# Side-chain swaps in a minibinder against a DUF2771 family protein

The target is a DUF2771 family protein from an unclassified Jatrophihabitans.

Target sequence: MTSWTRLRPRTPRLGRAAAAGAGLVTTAVLLTACNKPQPTVTMFTGNKSQAVSAQPPCTVLGSCQSESSKVGQIKAASGSQILVDVPKALADGGWIVAAFTSDGTKNTALTTPGASSSPIRGHHTVRLQVPDATTGSYYLQVTALKPSNQLTTWLVGVQLTQ

Starting binder sequence: SKELIEHMKSIKQELIDKIEEQKKEGKSADEMVDTVIDVFEANREKINQLTGEKQDPYPQKIIAPDNPKLALANKLRLEVITDILKLIMSN

Predicted starting complex, target first:
């Protein structure tokens, strides 16, 4: 439960806690490689869609950094569905979607039926149920399961509507 | 319920055993991820039976929100996957 929900959205001044050595060098190289396109994930709610850019790759579960400018935002009604569409690389390698709430310091997994997925391979889409979250908002995190030594995630804030 | 909890413990133990053996065989982390996916796919029907809900996980159908066995299954599955991925990534 802890690893998936410990990836927190942060202000841009975040944590170089991963900094100790190789992580710092990897982060710098990633920034200089910004010209290389990163795959996007698309979320659909009703007639609207949101393309979402990947977060910086993470090599250690629990130490991942997020960039607030790359967090998608969508609005969805309680009890409606969100369709998640992923590129071929994720479909081939395996992916999973988790839902969680965050108060800015603590992430709590949502276990409401249909709010998360099992591991998915060979399929480009999954439909997720929008739960009745008590805070009026929550997050969806898509995780590519490969390469497993370099976790890539996509993060979307979902604002619940009446 | 107790039967669902014990089945998930069985899945977790199967994964631990397979991952430890695959590490000894020198398999890559990506090959071990395939094993995780394979084991969960192989157990889909039994989990559906234990929750009382016949689901197609791709695409998912509308799910009744008051199914506590399915909520428990979702929680346990996420916990197992998290623990096994940590095992795969450890040296």
């Amino acid at each position: 439960m802890t690893s998936w929900t410990r990836l927190r959205p942060r202000t841009p001044r975040l944590g170089r806690a991963a900094a100790a050595g190789a992580g710092l060098v990897t982060t710098a190289v990633l920034l200089t490689a910004c010209n290389k396109p990163q795959p996007t994930v698309t979320m659909f709610t009703g007639n609207k869609s949101q393309a979402v850019s990947a977060q910086p790759p993470c090599t250690v579960l629990g130490s991942c950094q997020s960039e607030s400018s790359k967090v998608g935002q969508i609005k969805a009604a309680s009890g409606s569905q969100i369709l998640v569409d992923v590129p071929k690389a994720l479909a081939d390698g395996g992916w999973i979607v988790a839902a969680f709430t965050s108060d800015g310091t603590k992430n709590t997994a949502l276990t409401t039926p249909g709010a998360s997925s099992s591991p998915i391979r060979g399929h480009h889409t999954v439909r997720l149920q929008v739960p009745d979250a008590t805070t009026g908002s929550y997050y969806l995190q898509v995780t590519a399961l490969k390469p497993s030594n370099q976790l890539t995630t996509w993060l979307v804030g979902v604002q619940l509507t009446q | 319920s107790k039967e669902l909890i014990e089945h998930m413990k069985s899945i977790k133990q199967e994964l631990i055993d397979k991952i430890e053996e695959q590490k000894k065989e020198g398999k890559s982390a990506d090959e071990m991820v395939d094993t995780v996916i394979d084991v969960f796919e192989a157990n889909r029907e039994k989990i559906n039976q234990l929750t009382g809900e016949k689901q197609d996980p791709y695409p998912q159908k509308i799910i009744a929100p008051d199914n506590p066995k399915l909520a428990l299954a979702n929680k346990l599955r996420l916990e197992v996957i998290t623990d096994i991925l940590k095992l795969i990534m450890s040296n």

Every structure and every verdict on binding here comes from computation rather than experiment.

## 1. Gln60Glu, Ile62Met and Leu70Val

Introduced into the starting binder, our baseline, these swaps are predicted to be about neutral for binding. In the binder's loop, Glu60 only grazes target Arg127, as glutamine did, and its charge yields no salt bridge. Met62 packs against target Ser117 and Val126, whereas isoleucine brushed Gln81 and Gln129. In helix 3, the smaller Val70 still rests on target Pro113. The added packing brings no net benefit, and the baseline stays.

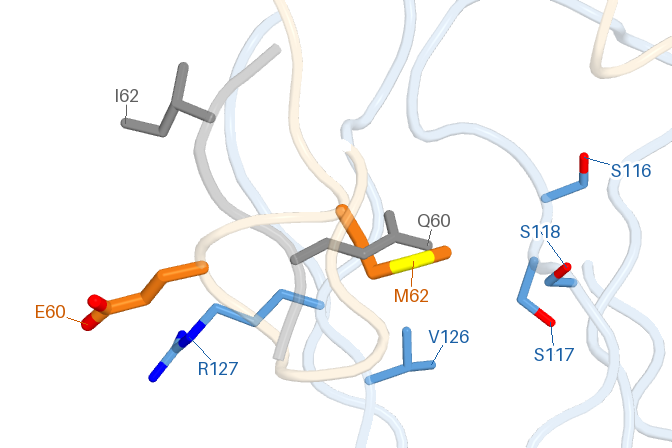
Ile62Met and Gln60Glu near target Ser117, Val126 and Arg127, with the old binder laid onto the new pose, old side chains gray, new ones orange and target residues blue. Only one of the repeated predictions is pictured each time, with dashes for its possible hydrogen bonds; the discussion ignores those that don't recur across predictions.

## 2. Ala29Val and Ile63Arg

If these swaps are made, binding is likely to be poorer. Val29, in helix 2, packs on target Ser148, which alanine hardly reached. In the loop, Arg63 forms a salt bridge with target Asp132, replacing light contacts with Pro113, Gly114 and Gln129. Both look like gains, but the pose shifts, perhaps at a cost to the overall fit. Neither swap is kept.

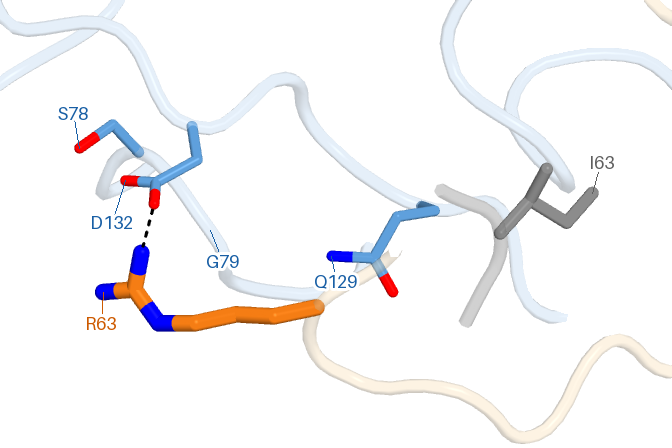
Ile63Arg near target Gln129 and Asp132, with the old binder laid onto the new pose.

## 3. Glu41Lys, Ile62Val and Glu79Ile

Predicted affinity for this mutant falls below the baseline's. Glu41, in helix 2, made a salt bridge with target Arg121, while lysine, positive like arginine, finds no steady partner. Val62 remains at the fringe of the interface, and position 79 in helix 3 has no lasting target contact either way. Binder Met89 picks up target Ser148. The charge reversal is the likeliest cause, though it is not tested alone, and the baseline stands.

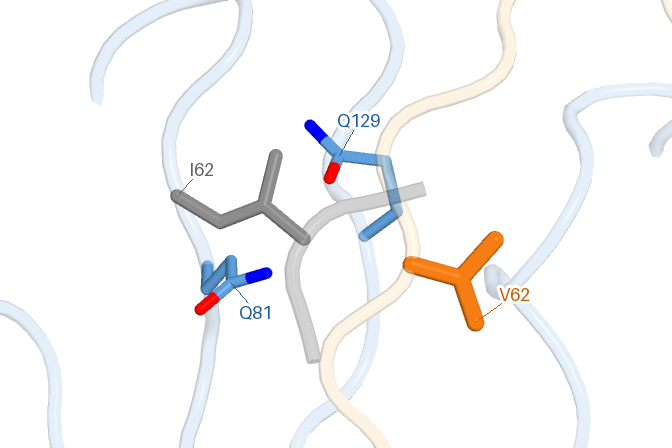
Ile62Val beside target Gln81 and Gln129.

## 4. Asp30Ser and Ile88Met

With these swaps in place, the target is predicted to be engaged far worse, and no reliable pose emerges. In the baseline, Asp30 of helix 2 packs on target Lys146 and hydrogen-bonds to both the side chain and backbone of Ser148. Serine is shorter and uncharged, so it may be unable to do the same. Ile88, in helix 3, only skimmed that target serine, making Asp30Ser the stronger suspect. Both swaps are dropped.

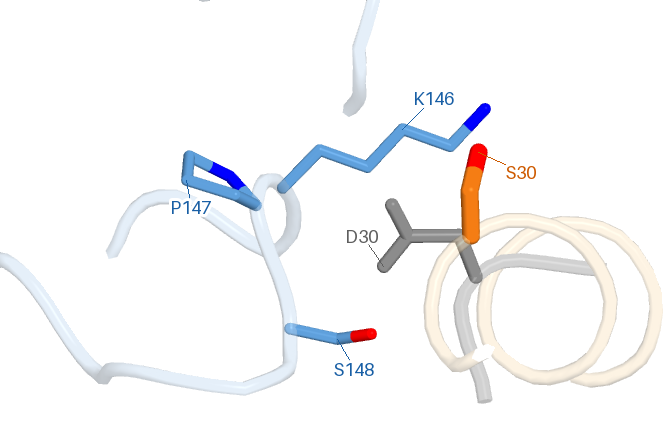
Asp30Ser with target Lys146, Pro147 and Ser148.

## 5. Glu41Leu and Ile63Gln

Given these swaps, the binder's hold is expected to loosen. Leu41 merely brushes target Pro119 and Arg121, and Gln63 gives up isoleucine's faint contacts. Binder Met89 again reaches target Ser148. A positive and a hydrophobic replacement for Glu41 have now both lost the salt bridge in weaker mutants, which suggests that the acid matters. The baseline is unchanged.

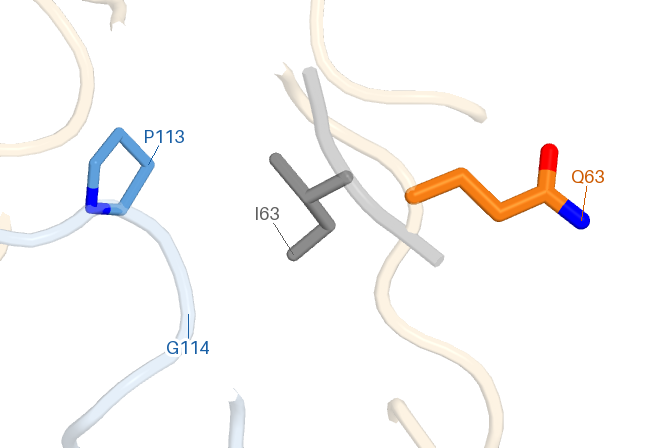
Ile63Gln near target Pro113 and Gly114.

## 6. Gln60Thr, Ile63Asn and Met89Leu

Together, these swaps are a predicted improvement. Neither Thr60 nor Asn63 contacts the target steadily, while Leu89, at the end of helix 3, packs on target Ser148 instead of methionine's partner Thr59. Unchanged residues of that helix gain hydrogen bonds: Asn74 to the backbone of target Thr112, and Arg77 to target Ser118 and the backbone of Ser117. The benefit may be indirect, through better seating of the helix. This mutant becomes the baseline.

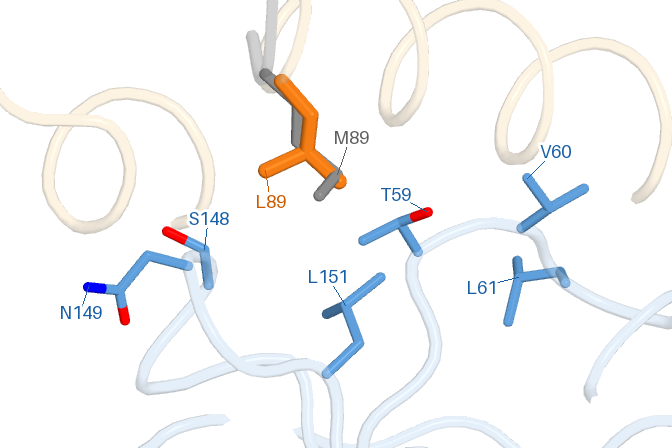
Met89Leu with target Thr59, Leu61 and Ser148.

## 7. Thr60Gln

If this swap alone is made, binding is likely to be poorer. The restored Gln60 grazes target Arg127, and binder Tyr58 gains packing on target Ile120. However, binder Asn74 and Arg77 lose their hydrogen bonds to the target backbone. Threonine therefore helps in this setting without a steady contact of its own, perhaps because its branched side chain shapes the loop. Thr60 stays.

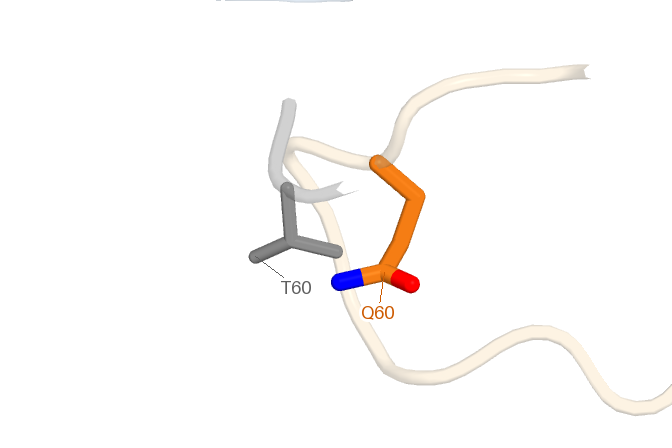
Thr60Gln, with no target residue close enough to be drawn.

## 8. Asp30Phe, Asp34Trp and Arg44Met

Computed affinity drops steeply for this mutant, which has no trustworthy pose. Asp30 supplied hydrogen bonds to target Ser148, and its helix 2 neighbor Asp34 formed salt bridges with target Arg121 and Lys146. Arg44 had only a glancing contact with target Pro119. Putting two bulky aromatics in place of acids probably both crowds this positive patch and leaves it short of partners. The swaps are discarded.

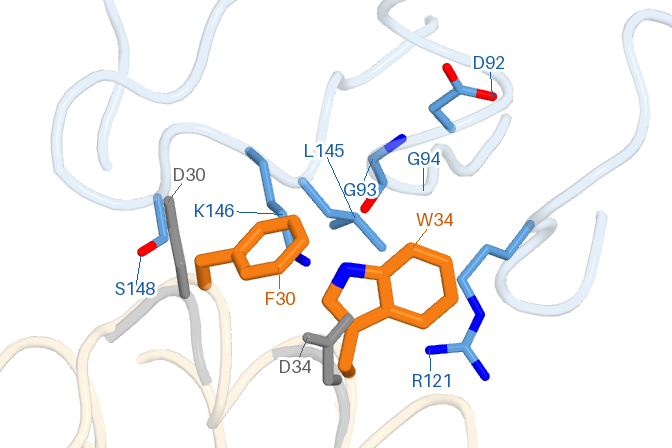
Asp30Phe and Asp34Trp near target Arg121, Lys146 and Ser148, with the mutant laid onto the baseline's pose.

## 9. Asn67Leu, Arg77Thr and Ile81Lys

With these swaps, modelled engagement is far worse than the baseline's, and the binder's placement is uncertain. Loop residue Asn67 scarcely met target Pro113, so the two helix 3 changes look more important. Threonine probably cannot match the reach of Arg77 to target Ser117 and Ser118. Lysine brings a charge to where Ile81 packed on the nonpolar target residues Ile96 and Pro119. Either could be costly, and nothing is carried forward.

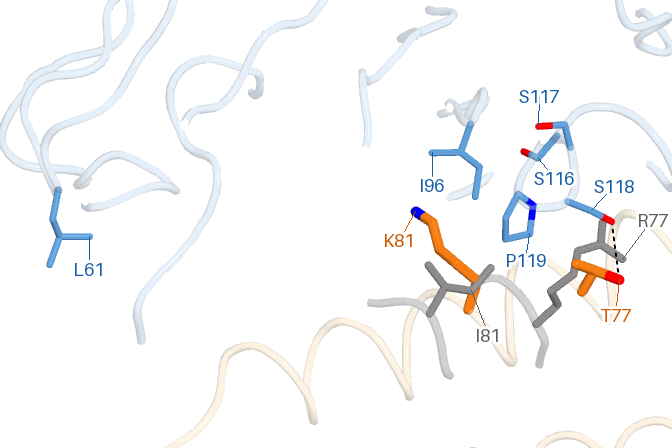
Arg77Thr and Ile81Lys with target Ile96, Ser117, Ser118 and Pro119.

## 10. Ile62Glu, Ile81Trp and Leu89Met

Once these swaps are present, the hold is expected to loosen greatly. Glu62 loses isoleucine's packing on target Gln129, while Met89 keeps Ser148. Trp81 retains target Ile96 and Pro119 and adds Leu145, but binder Val33 loses that same leucine. The salt bridge from binder Glu41 and the backbone-directed hydrogen bond from Asn74 also disappear. The large ring may be displacing its neighbors, although no mutant isolates it. The baseline stays.

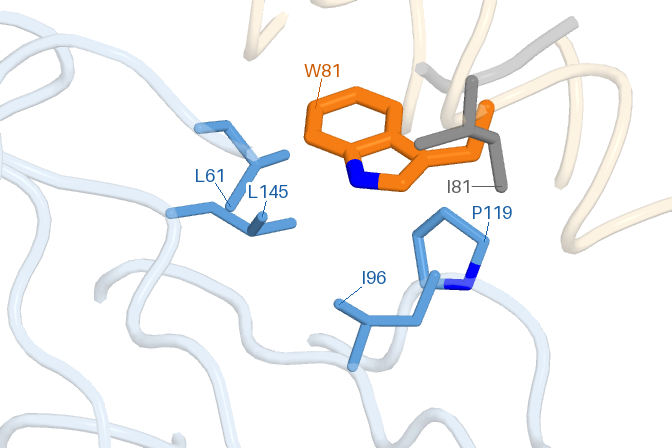
Ile81Trp among target Leu61, Ile96, Pro119 and Leu145.

## 11. Phe40Thr, Lys86Met and Leu89Met

Introduced together, these swaps are a predicted setback. Thr40, in helix 2, still meets target Pro119, though it has less nonpolar surface than phenylalanine. Met86 gains a contact with target Leu61, and position 89 moves there from Ser148. As in mutant 7, binder Tyr58 gains target Ile120 while Asn74 and Arg77 lose their bonds to the target backbone. The new packing apparently does not compensate, so none of the swaps is kept.

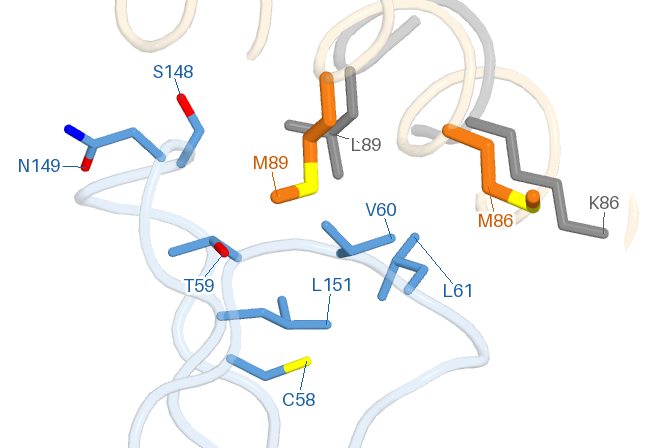
Leu89Met and Lys86Met near target Thr59, Leu61 and Ser148.

## 12. Pro59Asp

If this single swap is made, binding is likely to be better. Proline packed on target Thr125 and Arg127. Aspartate keeps the packing on Arg127, adds a salt bridge to it and hydrogen-bonds to target Gln81. Binder Tyr58 now packs on target Ile120 and pairs backbone to backbone with Arg127, while Thr60 bonds to the backbone of target Gly114.

Matching the arginine's charge and removing proline's rigid ring plausibly let the loop lie along the target strand. Binder Asn74 and Arg77 lose their bonds to the target backbone here too, so those bonds are not essential. Asp59 enters the baseline.

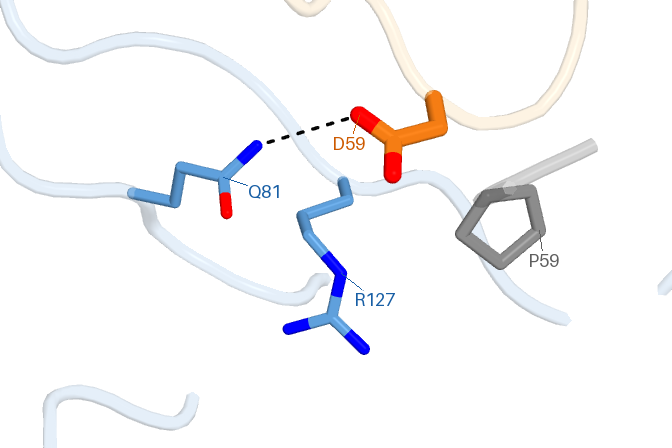
Pro59Asp with target Gln81 and Arg127, with the old binder laid onto the new pose.

## 13. Thr60Gln and Ile62Thr

Predicted affinity rises above the baseline's for this pair. Gln60 keeps the packing on target Gly114 and Leu128 and the backbone pairing with Arg127, but loses threonine's other hydrogen bonds. Thr62 touches target Pro113, where isoleucine also reached Gly114. Binder Ala71 moves from target Pro113 to Thr111, and Asn74 packs on that threonine and bonds to its backbone. Binder Asp59 lets go of target Gln81, and Lys86 of target Leu61.

Thr60Gln was unfavorable in mutant 7, so either the rearranged loop now tolerates it or Thr62 outweighs its cost. Both swaps are carried forward.

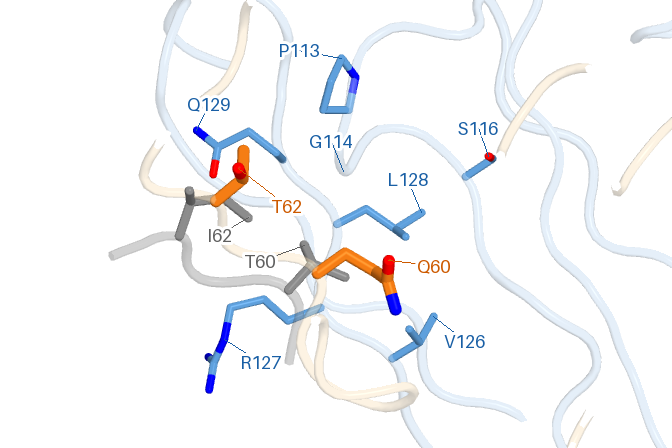
Thr60Gln and Ile62Thr with target Pro113, Gly114, Arg127 and Leu128.

## 14. Ile37Arg, Tyr58Trp and Arg77Thr

With these swaps in place, the target is predicted to be held far worse, with no dependable pose. Ile37, in helix 2, packed on target Arg121 and Leu145, so arginine here risks repulsion. Tryptophan may be too large for the spot Tyr58 fills against target Ile120 and His123. Arg77, which packed on target Ser118, is shortened as in mutant 9. Blame cannot be divided among the three, and the baseline remains.

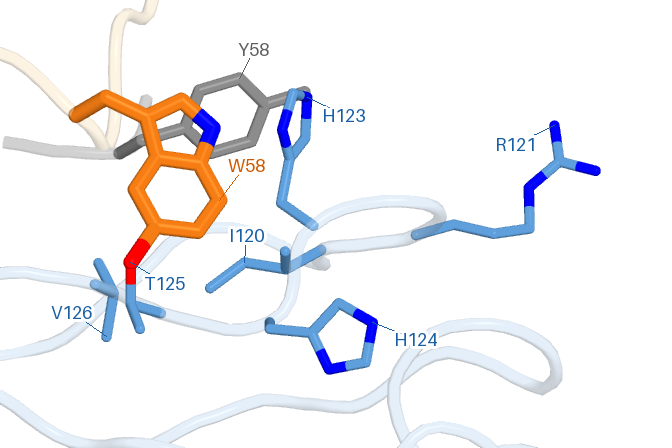
Tyr58Trp near target Ile120, Arg121 and His123.

## 15. Leu78Val and Lys86Ile

Provided these swaps are present, the modelled hold loosens. In the baseline, Leu78 of helix 3 packs against Gly21 and Leu24 on a target helix. The shorter valine loses both and only brushes target Trp4. Position 86 has no steady contact before or after, so lost hydrophobic reach at 78 is the likelier explanation. Neither swap is adopted.

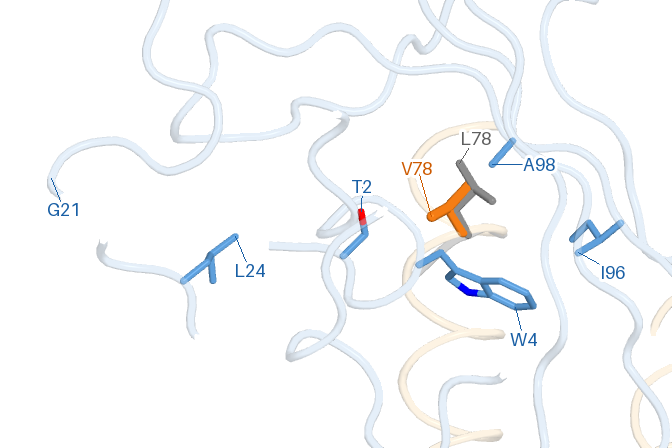
Leu78Val with target Trp4, Gly21 and Leu24.

## 16. Leu70Phe, Asn74Tyr and Thr82Phe

These three aromatics on helix 3 are a predicted setback for binding. Phe70 stays on target Pro113. Tyr74 trades target Thr111 for packing on Pro113 and Gly114 and a bond to the glycine's backbone, while Phe82 leaves target Leu24 for Ala98. Binder Ala71 regains target Pro113, and Gln60 bonds to the backbone of target Gly114 and Ser116 but loses Leu128. This mix of gains and losses does not clearly explain the decline. The baseline is retained.

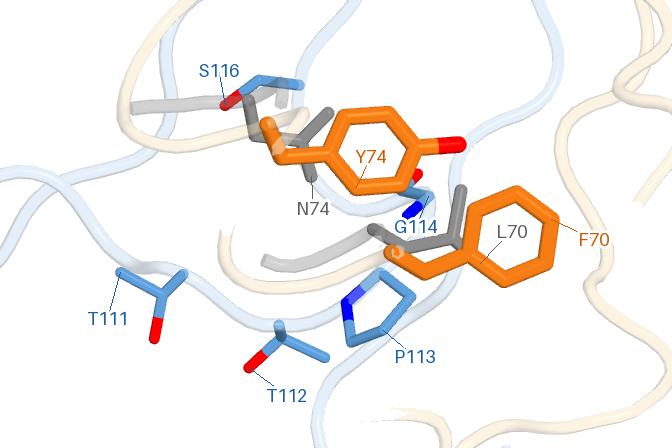
Asn74Tyr and Leu70Phe near target Thr111, Pro113 and Gly114.

## The best design and what the target wants

Mutant 13 is the best overall, with a confidently modelled interface and far better predicted binding than the start. It carries Pro59Asp, Ile62Thr, Ile63Asn and Met89Leu, with position 60 back at glutamine.

Final binder sequence: SKELIEHMKSIKQELIDKIEEQKKEGKSADEMVDTVIDVFEANREKINQLTGEKQDPYDQKTNAPDNPKLALANKLRLEVITDILKLILSN

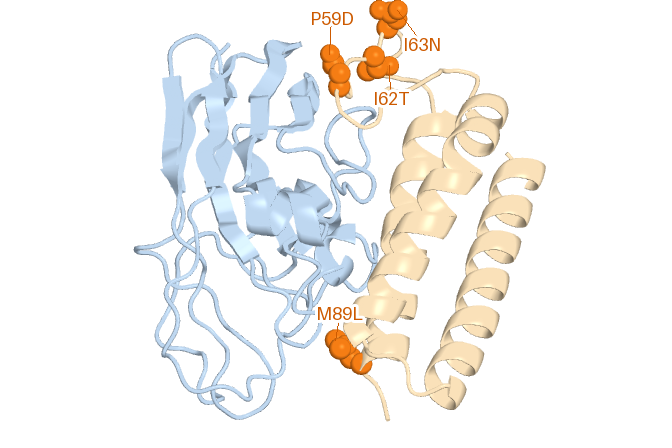
The whole final complex, with the target pale blue, the binder pale orange and side chains that differ from the start as orange spheres.

The predictions favor an acidic face on binder helix 2. Asp34, Asp38 and Glu41 pair with target Arg121, Asp34 also pairs with Lys146, and Asp30 hydrogen-bonds to Ser148. Between them, the nonpolar Val33 and Ile37 cover target Leu145.

In the binder's loop, the best-supported gain is Asp59 opposite target Arg127, flanked by backbone pairing from Tyr58 and Gln60. The small polar Thr62 and Asn63 accompany improvements but are never tested alone, and the best choice at 60 may depend on its neighbors.

On helix 3, the models favor medium-sized hydrophobic side chains: Leu78 against target Leu24, Ile81 against Leu24 and Pro119, and Leu89 near Ser148. They also favor keeping the polar Asn74 at target Thr111 and the long Arg77 at target Ser118.

The predictions argue against removing the acids at 30, 34 and 41, placing positive charge at 37 or 81, shortening 77 or 78, and crowding the interface with larger aromatics. These cautions all come from combined swaps, so the cost of each one remains an inference.